The target was a transcription factor zinc-finger domain-containing protein from Verrucomicrobiaceae.

Target sequence: MKVSTHTCPVCGFDQLKEAPRSKSGSASFEICPACGFQFGVSDDDDGLTYDEWREDWITRGMEWSSRGIKTPRGWKPEALLKSVLKKKK

Starting minibinder: SLDASKYLLINWLIYLVDKNGNRYVLVLFQLVPKEDARKIVRETRKMIEELARKNPEIVEVEVQPYSIKLQ

Here is the predicted structure of the unmutated complex.
């Protein structure tokens, strides 16, 4: 069995079920279980950028957001965040 | 006739915890027009959360929607 995974552009969590946006631009509506950003809602309805959500999530201590999805073993938010910020330069 | 390119299929994972700590995952699929998807997703989330909150046996609800490619 194979699992398709995608990386959250906000916090770097690497096990999203879908890309945040399809090639045609359609939102996934997925909620990142780590940082809580909902693609197509937090941005399109609420007008928040990935950077704004990330800074707020960092300020709140980079806590795991989902109560239904368990934190994966070895989840290291600081390391994943460094990868996201490195891509930004 | 239906034009599939105008629709999204939304998979809803619904996580529930009952008063005894038992955990459940429900799966719901919803076919929605792309032009109304944000509204329908918001309204569906609110409806699921409200139904769960009205059930005295349920102490937690979390919904996790995501779109699925039809092709």
């Amino acid at each position: 069995m194979k699992v398709s995974t995608h990386t959250c552009p906000v916090c770097g969590f690497d096990q999203l079920k879908e890309a945040p946006r399809s090639k045609s631009g359609s939102a996934s509506f997925e909620i990142c279980p780590a940082c809580g950003f909902q693609f197509g809602v937090s941005d399109d309805d609420d007008g928040l950028t990935y950077d704004e959500w990330r800074e707020d999530w960092i300020t709140r201590g980079m806590e795991w957001s989902s109560r239904g999805i368990k934190t994966p073993r070895g989840w290291k938010p600081e390391a994943l965040l460094k990868s996201v910020l490195k891509k930004k330069k | 006739s239906l034009d599939a390119s105008k629709y999204l299929l939304i998979n809803w994972l619904i996580y529930l915890v009952d008063k005894n700590g038992n955990r459940y995952v429900l799966v719901l699929f919803q076919l929605v027009p792309k032009e109304d998807a944000r509204k329908i997703v918001r309204e569906t989330r609110k409806m699921i959360e409200e139904l769960a909150r009205k059930n005295p046996e349920i102490v937690e609800v979390e919904v996790q929607p995501y779109s699925i490619k039809l092709q």

All structures and binding effects described here were computed rather than measured, and would need confirming by experiment.

With Glu60→Tyr installed, the first candidate was predicted to bind about as well as the starting design. Binder Glu60, on the third strand, had formed a salt bridge with target Arg67. The tyrosine instead lay against that arginine and hydrogen-bonded to its backbone, apparently an even trade. The starting design remained the baseline.

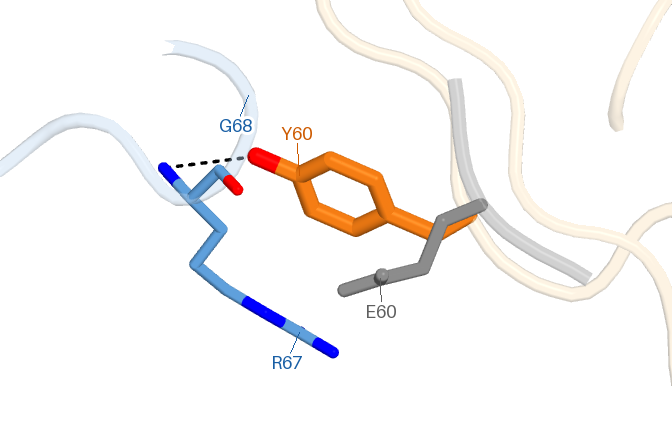
Glu60→Tyr beside target Arg67 and Gly68, with the old side chain in gray, the new one in orange and target residues in blue. In every panel, a dashed line is a polar contact in that particular model; some don't hold up in repeat predictions, and the text doesn't count them.

When Arg23→Glu was set against the baseline, the predicted advantage went to the candidate. Arg23, on the binder's second strand, had only grazed target Arg67, whereas the glutamate made a salt bridge with target Lys70. Reversing the charge probably suited this basic loop. Binder Arg42 also gained contact with target Val41, and the candidate became the baseline.

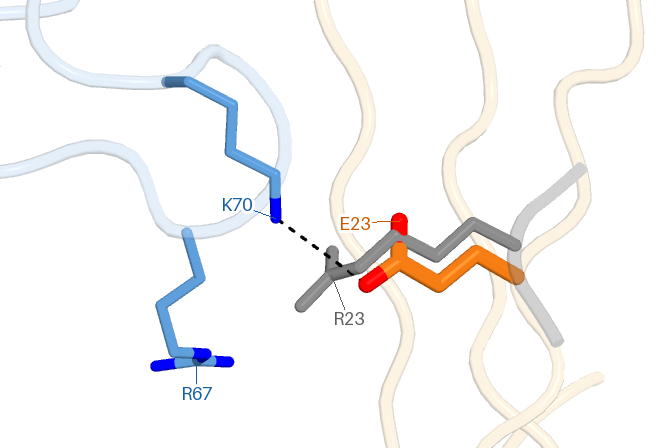
Arg23→Glu with target Arg67 and Lys70.

The candidate pairing Arg38→Ala with Val63→Phe was computed to have lower affinity. From the binder's helix, Arg38 had reached target Phe29 and Gly40 and formed salt bridges with Asp44 and Asp45. Alanine kept only Phe29, and binder Arg42 slipped off target Val41. On the third strand, Phe63 merely brushed target Ile31, as valine had. Losing the polar contacts without replacement may have hurt, but so may the bulky ring, and neither swap was kept.

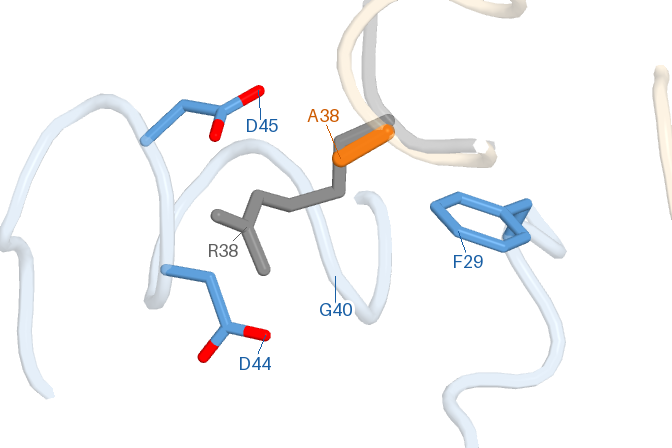
Arg38→Ala with target Phe29, Gly40, Asp44 and Asp45.

The modelled outcome of Arg38→Ser with Glu60→Ser was an improvement in binding. Binder Ser38 stayed against target Phe29 and hydrogen-bonded to Asp45, while binder Ser60 gave up the salt bridge to target Arg67 and scarcely reached it. The old charge pairs were therefore dispensable in this combination. A small hydroxyl may have satisfied Asp45 as alanine could not, but the accompanying swaps differed, and the contacts did not fully explain the gain. Both serines entered the baseline.

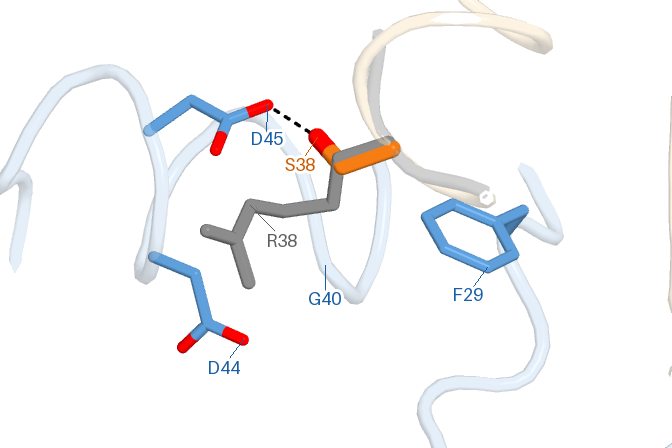
Arg38→Ser with target Phe29, Gly40, Asp44 and Asp45.

The Tyr66→Gln candidate's predicted affinity fell sharply. Tyr66, on the binder's third strand, had rested against target Lys17 and Glu30; the glutamine met Glu18 instead. Binder Ser38 also lost its hold on target Phe29 and Asp45, although binder Ile10 picked up Phe29. The aromatic ring probably offered the long lysine and glutamate side chains a broad, rigid surface that glutamine could not supply. Tyrosine stayed.

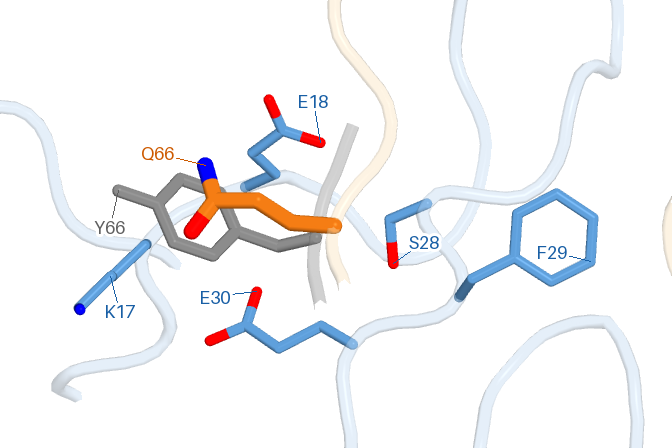
Tyr66→Gln with target Lys17, Glu18 and Glu30.

Together, Leu8→Glu, Tyr66→Gln and Lys69→Arg reduced predicted binding. On the binder's first strand, Glu8 only skimmed target Ser26 and Phe29, where leucine had sat firmly against the ring. Gln66 touched target Lys17 and Glu18 but not Glu30. In a binder loop, Lys69 had lacked a steady partner, whereas Arg69 formed a salt bridge with target Glu18, contacted Ser22 and Ser28, and hydrogen-bonded to the backbones of Ala19 and Ser26. That network may explain why the loss was smaller than with Gln66 alone. The baseline stood.

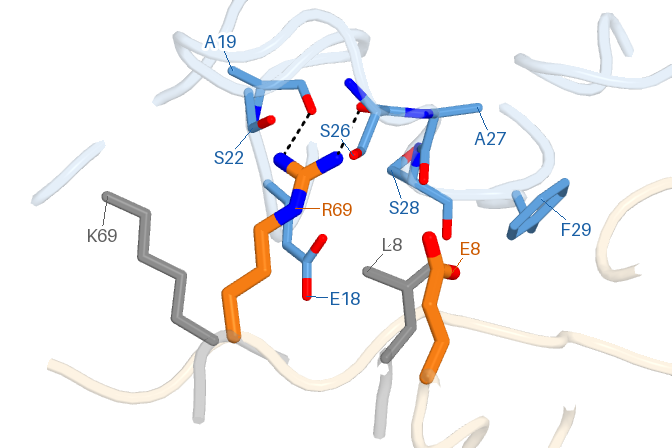
Lys69→Arg and Leu8→Glu with target Glu18, Ala19, Ser22 and Ser26 through Phe29.

With Ser67→Lys installed, the design was expected to be a poorer binder. Ser67, on the third strand, had nestled against target Ser28, joined to it by a backbone-to-backbone hydrogen bond. Lysine still touched Ser28, reached target Phe29 and bonded to Ser26 and the Ala27 backbone, but the main-chain pairing disappeared, which plausibly outweighed those additions. Elsewhere, binder Arg45 gained target Ile31 and binder Tyr15 lost target Ile69. Serine was retained.

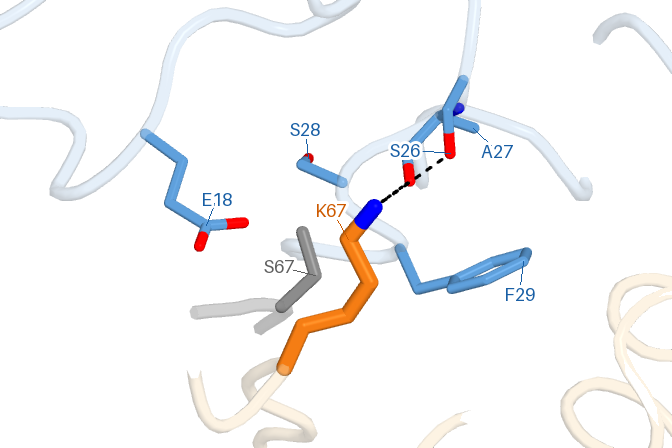
Ser67→Lys with target Ser26, Ala27, Ser28 and Phe29.

Between the combination of Lys54→Arg, Tyr66→Gln and Lys69→Arg and the baseline, the computed advantage lay heavily with the baseline. Binder position 54, in the helix, had no steady target contact with either side chain. Gln66 again exchanged target Glu30 for Glu18, and binder Arg42 lost target Val41. Here, with Leu8 still in the binder, Arg69 paired with target Glu18 and touched Ser22 but made no backbone hydrogen bonds, seemingly too little to offset the missing tyrosine. Nothing was carried forward.

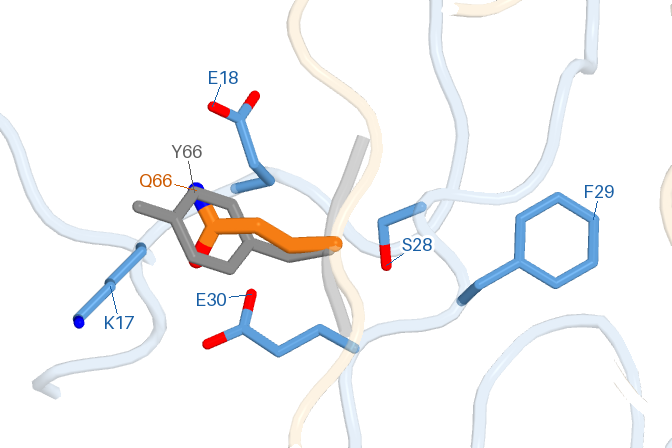
Tyr66→Gln near target Lys17, Glu18 and Ser28 through Glu30.

The candidate carrying Leu8→Tyr, Arg45→His and Pro65→Ile came out with much lower predicted affinity. Tyr8 lost leucine's contact with target Phe29 and hardly reached Ser26. In the helix, the shorter His45 lacked arginine's hydrogen bond to target Gln38, and on the third strand Ile65 gave up proline's fit against target Ile31. Binder Tyr15 and Ser67 also lost their packing against target Ile69 and Ser28, respectively. This suggested a broadly loosened interface, with no single swap to blame, and all were dropped.

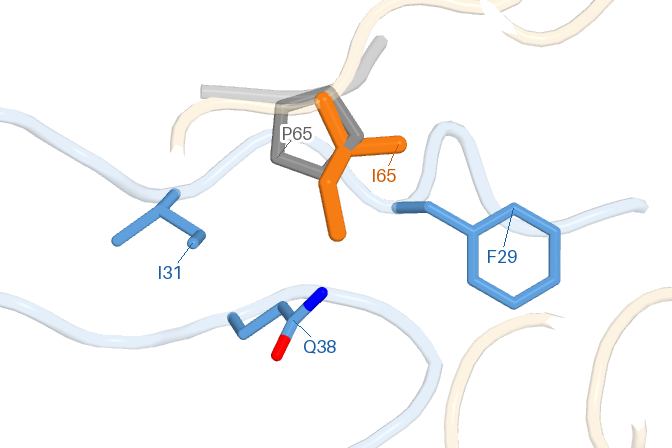
Pro65→Ile with target Phe29, Ile31 and Gln38.

The outcome of Lys54→Arg with Tyr66→Gln was a large loss of modelled binding. Arg54 again found no lasting partner. Gln66 lay against target Lys17 and Glu18 and even hydrogen-bonded to the latter, but missed Glu30. The result resembled Tyr66→Gln alone, suggesting that a new hydrogen bond was a poor substitute for the ring. The baseline was unchanged.

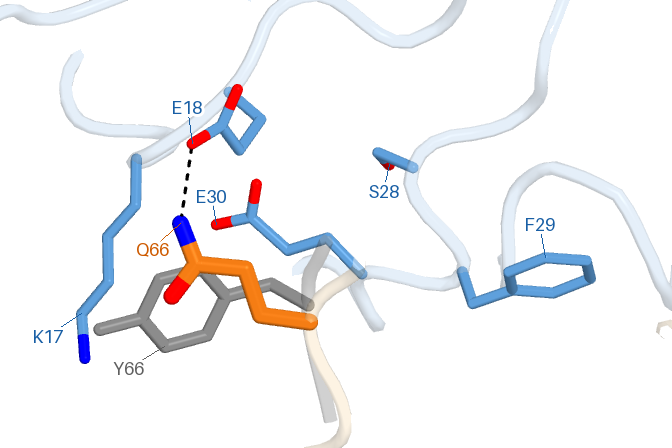
Tyr66→Gln alongside target Lys17, Glu18 and Glu30.

For the candidate with Lys34→Thr and Arg42→His, predicted affinity decreased. Both swaps lay in the binder's helix. Position 34 was peripheral before and after, just grazing target Ser26. Arg42, however, had leaned on target Val41 and formed a salt bridge with Asp45, and the shorter, mostly neutral histidine held neither. That was the likelier cause, though the swaps were not separated. Neither was adopted.

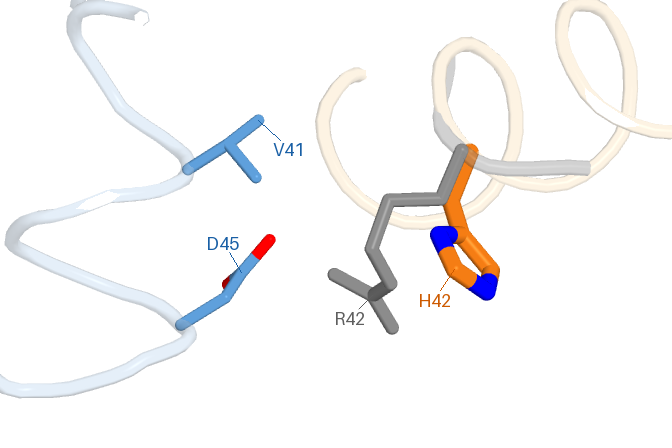
Arg42→His with target Val41 and Asp45.

In this binder, Arg42→Met greatly reduced computed binding. Methionine preserved the packing against target Val41 and Asp45 but could not form the salt bridge, so the positive charge appeared to matter beyond simply filling the space. The effect also spread, with binder Tyr15 coming away from target Ile69 and binder Ser67 sitting less snugly on target Ser28. Arginine stayed.

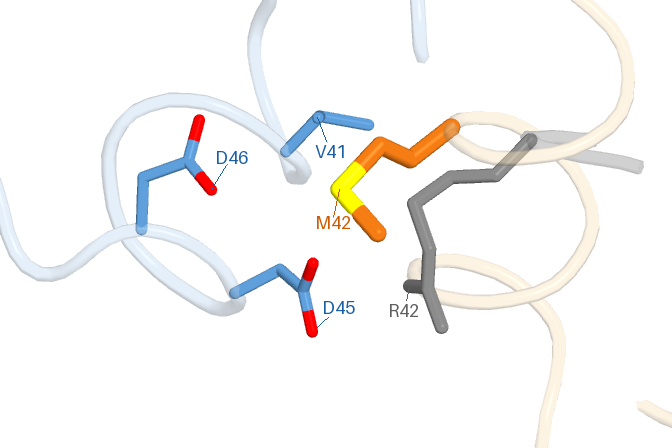
Arg42→Met with target Val41, Asp45 and Asp46.

With Tyr66→Lys and Ser67→Leu installed, the candidate was predicted to be a far weaker binder. It could not be placed reliably on the target, so its new contacts were unknown. The swaps removed the ring that had met target Lys17 and Glu30 and enlarged the residue paired with target Ser28. A positive charge near Lys17 might have added repulsion, but that was conjecture. Both were discarded.

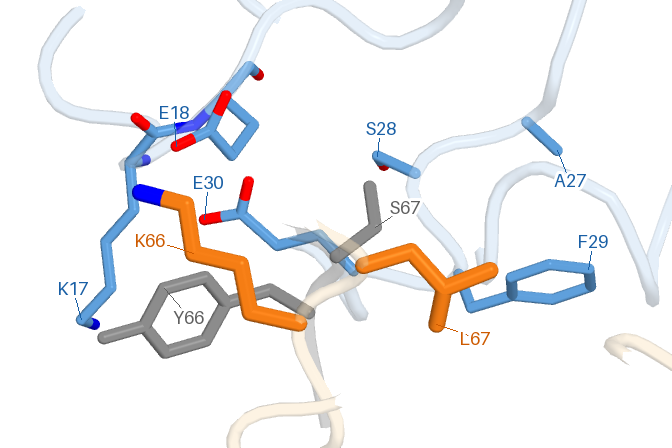
Tyr66→Lys and Ser67→Leu, laid onto the earlier design's pose, with target Lys17, Glu18, Ser28 and Glu30.

Comparing Leu8→Glu, Arg45→Thr and Lys69→Arg with the baseline gave the predicted advantage to the candidate. Binder Arg69 settled against target Glu18, Ser22 and Ser28, bonded through its own backbone to Glu18, and hydrogen-bonded to the backbones of Ala19, Ser26 and Ala27. Binder Tyr66 added contact with target Glu18. In exchange, Glu8 left target Phe29, Thr45 lost the bond to target Gln38, and binder Pro65 came off target Ile31.

Arginine's guanidinium group is well suited to bonding with a loop's exposed carbonyls, making it the likeliest source of the gain, although no candidate isolated it. Its backbone network had appeared with Glu8 but not with Leu8, so those swaps may have cooperated. All three entered the baseline.

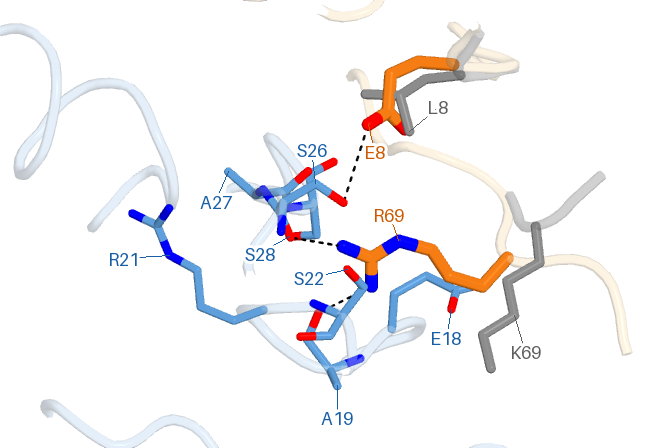
Lys69→Arg and Leu8→Glu with target Glu18, Ala19, Ser22, Ser26, Ala27 and Ser28.

The pairing of Glu8→Ser and Tyr66→Lys was computed to lower affinity severely. Ser8 lost only glancing contacts with target Ser26 and Ala27. Lys66 still reached target Lys17 and Glu30, but not Glu18. Binder Arg69 traded its packing and backbone bond with target Glu18 for a salt bridge, and binder Gln64 lost target Ile69. Reaching the tyrosine's partners with a flexible chain was apparently not enough, though Ser8 may have contributed. The baseline held.

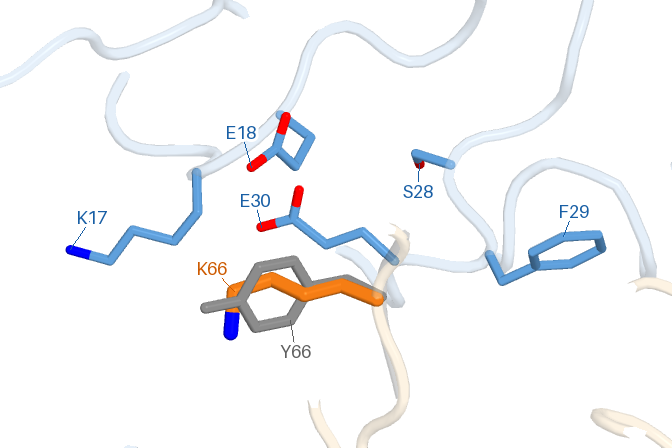
Tyr66→Lys with target Lys17, Glu18 and Glu30.

The predicted outcome of Gln30→Val, Glu62→Leu and Tyr66→Arg was a steep loss of binding. No trustworthy bound arrangement emerged, leaving only the old contacts to reason from. Binder Gln30, on the second strand, had made no steady contact. Glu62, on the third, had hydrogen-bonded to target Ser66 and the backbones of Arg67 and Gly68, which a leucine side chain cannot do. Removing it along with the tyrosine probably weakened separate anchors at once, and the candidate was set aside.

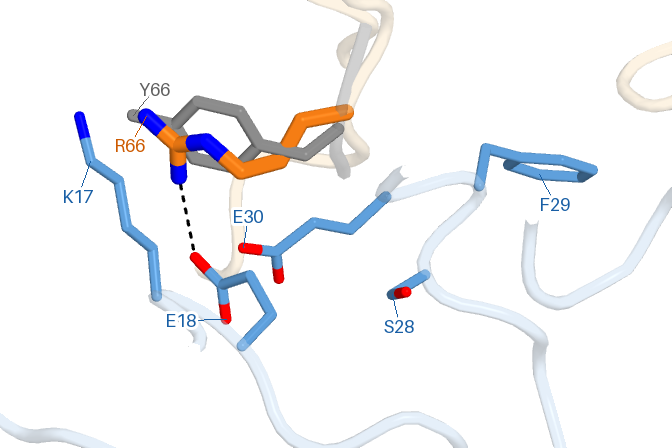
Tyr66→Arg with target Lys17, Glu18 and Glu30.

The best design overall carried Leu8→Glu, Arg23→Glu, Arg38→Ser, Arg45→Thr, Glu60→Ser and Lys69→Arg. It was predicted to bind far better than the start, with a confidently modelled interface.

Final sequence: SLDASKYELINWLIYLVDKNGNEYVLVLFQLVPKEDASKIVRETTKMIEELARKNPEIVSVEVQPYSIRLQ

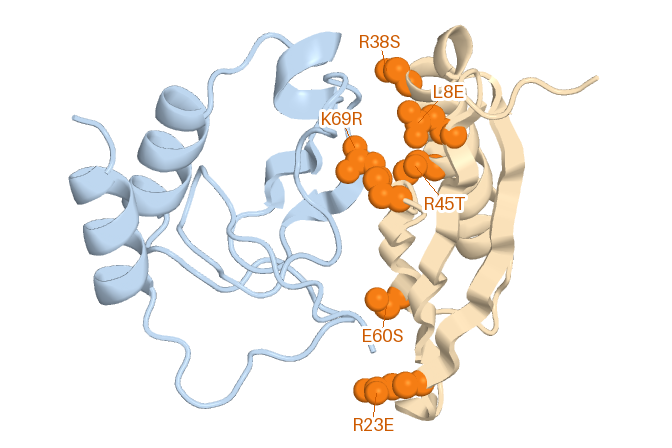
The whole final complex, with the target in pale blue, the binder in pale orange and side chains that differ from the start as orange spheres.

Taken together, the predictions favored a binder that gripped the backbone of the target's loops while keeping an aromatic ring at position 66, against target Lys17, Glu18 and Glu30. Nearby, they favored a small Ser67 paired with target Ser28, and Arg69, accompanied by Glu8 and Thr45, bonding into the target loop from Glu18 to Ser28. At the target's basic loop, binder Glu62 supplied hydrogen-bond acceptors, Ser60 and the Val61 backbone bonded to target Arg67 in the final model, and binder Tyr15 and Gln64 covered target Ile69. Glutamate was preferred to arginine at binder position 23, although its salt bridge was not among the final contacts. Along the binder's helix, compact Ala37, Ser38 and Val41 cradled target Phe29, while Ser38 and a positively charged Arg42 held target Asp45.

The predictions argued against removing the charge at binder position 42, putting a long side chain at 67, or replacing Tyr66 with a flexible polar or charged residue, since every candidate lacking that ring fared worse. Salt bridges had to be judged individually: those of binder Arg38 and Glu60 could be given up together, whereas the one from Arg42 appeared well worth keeping.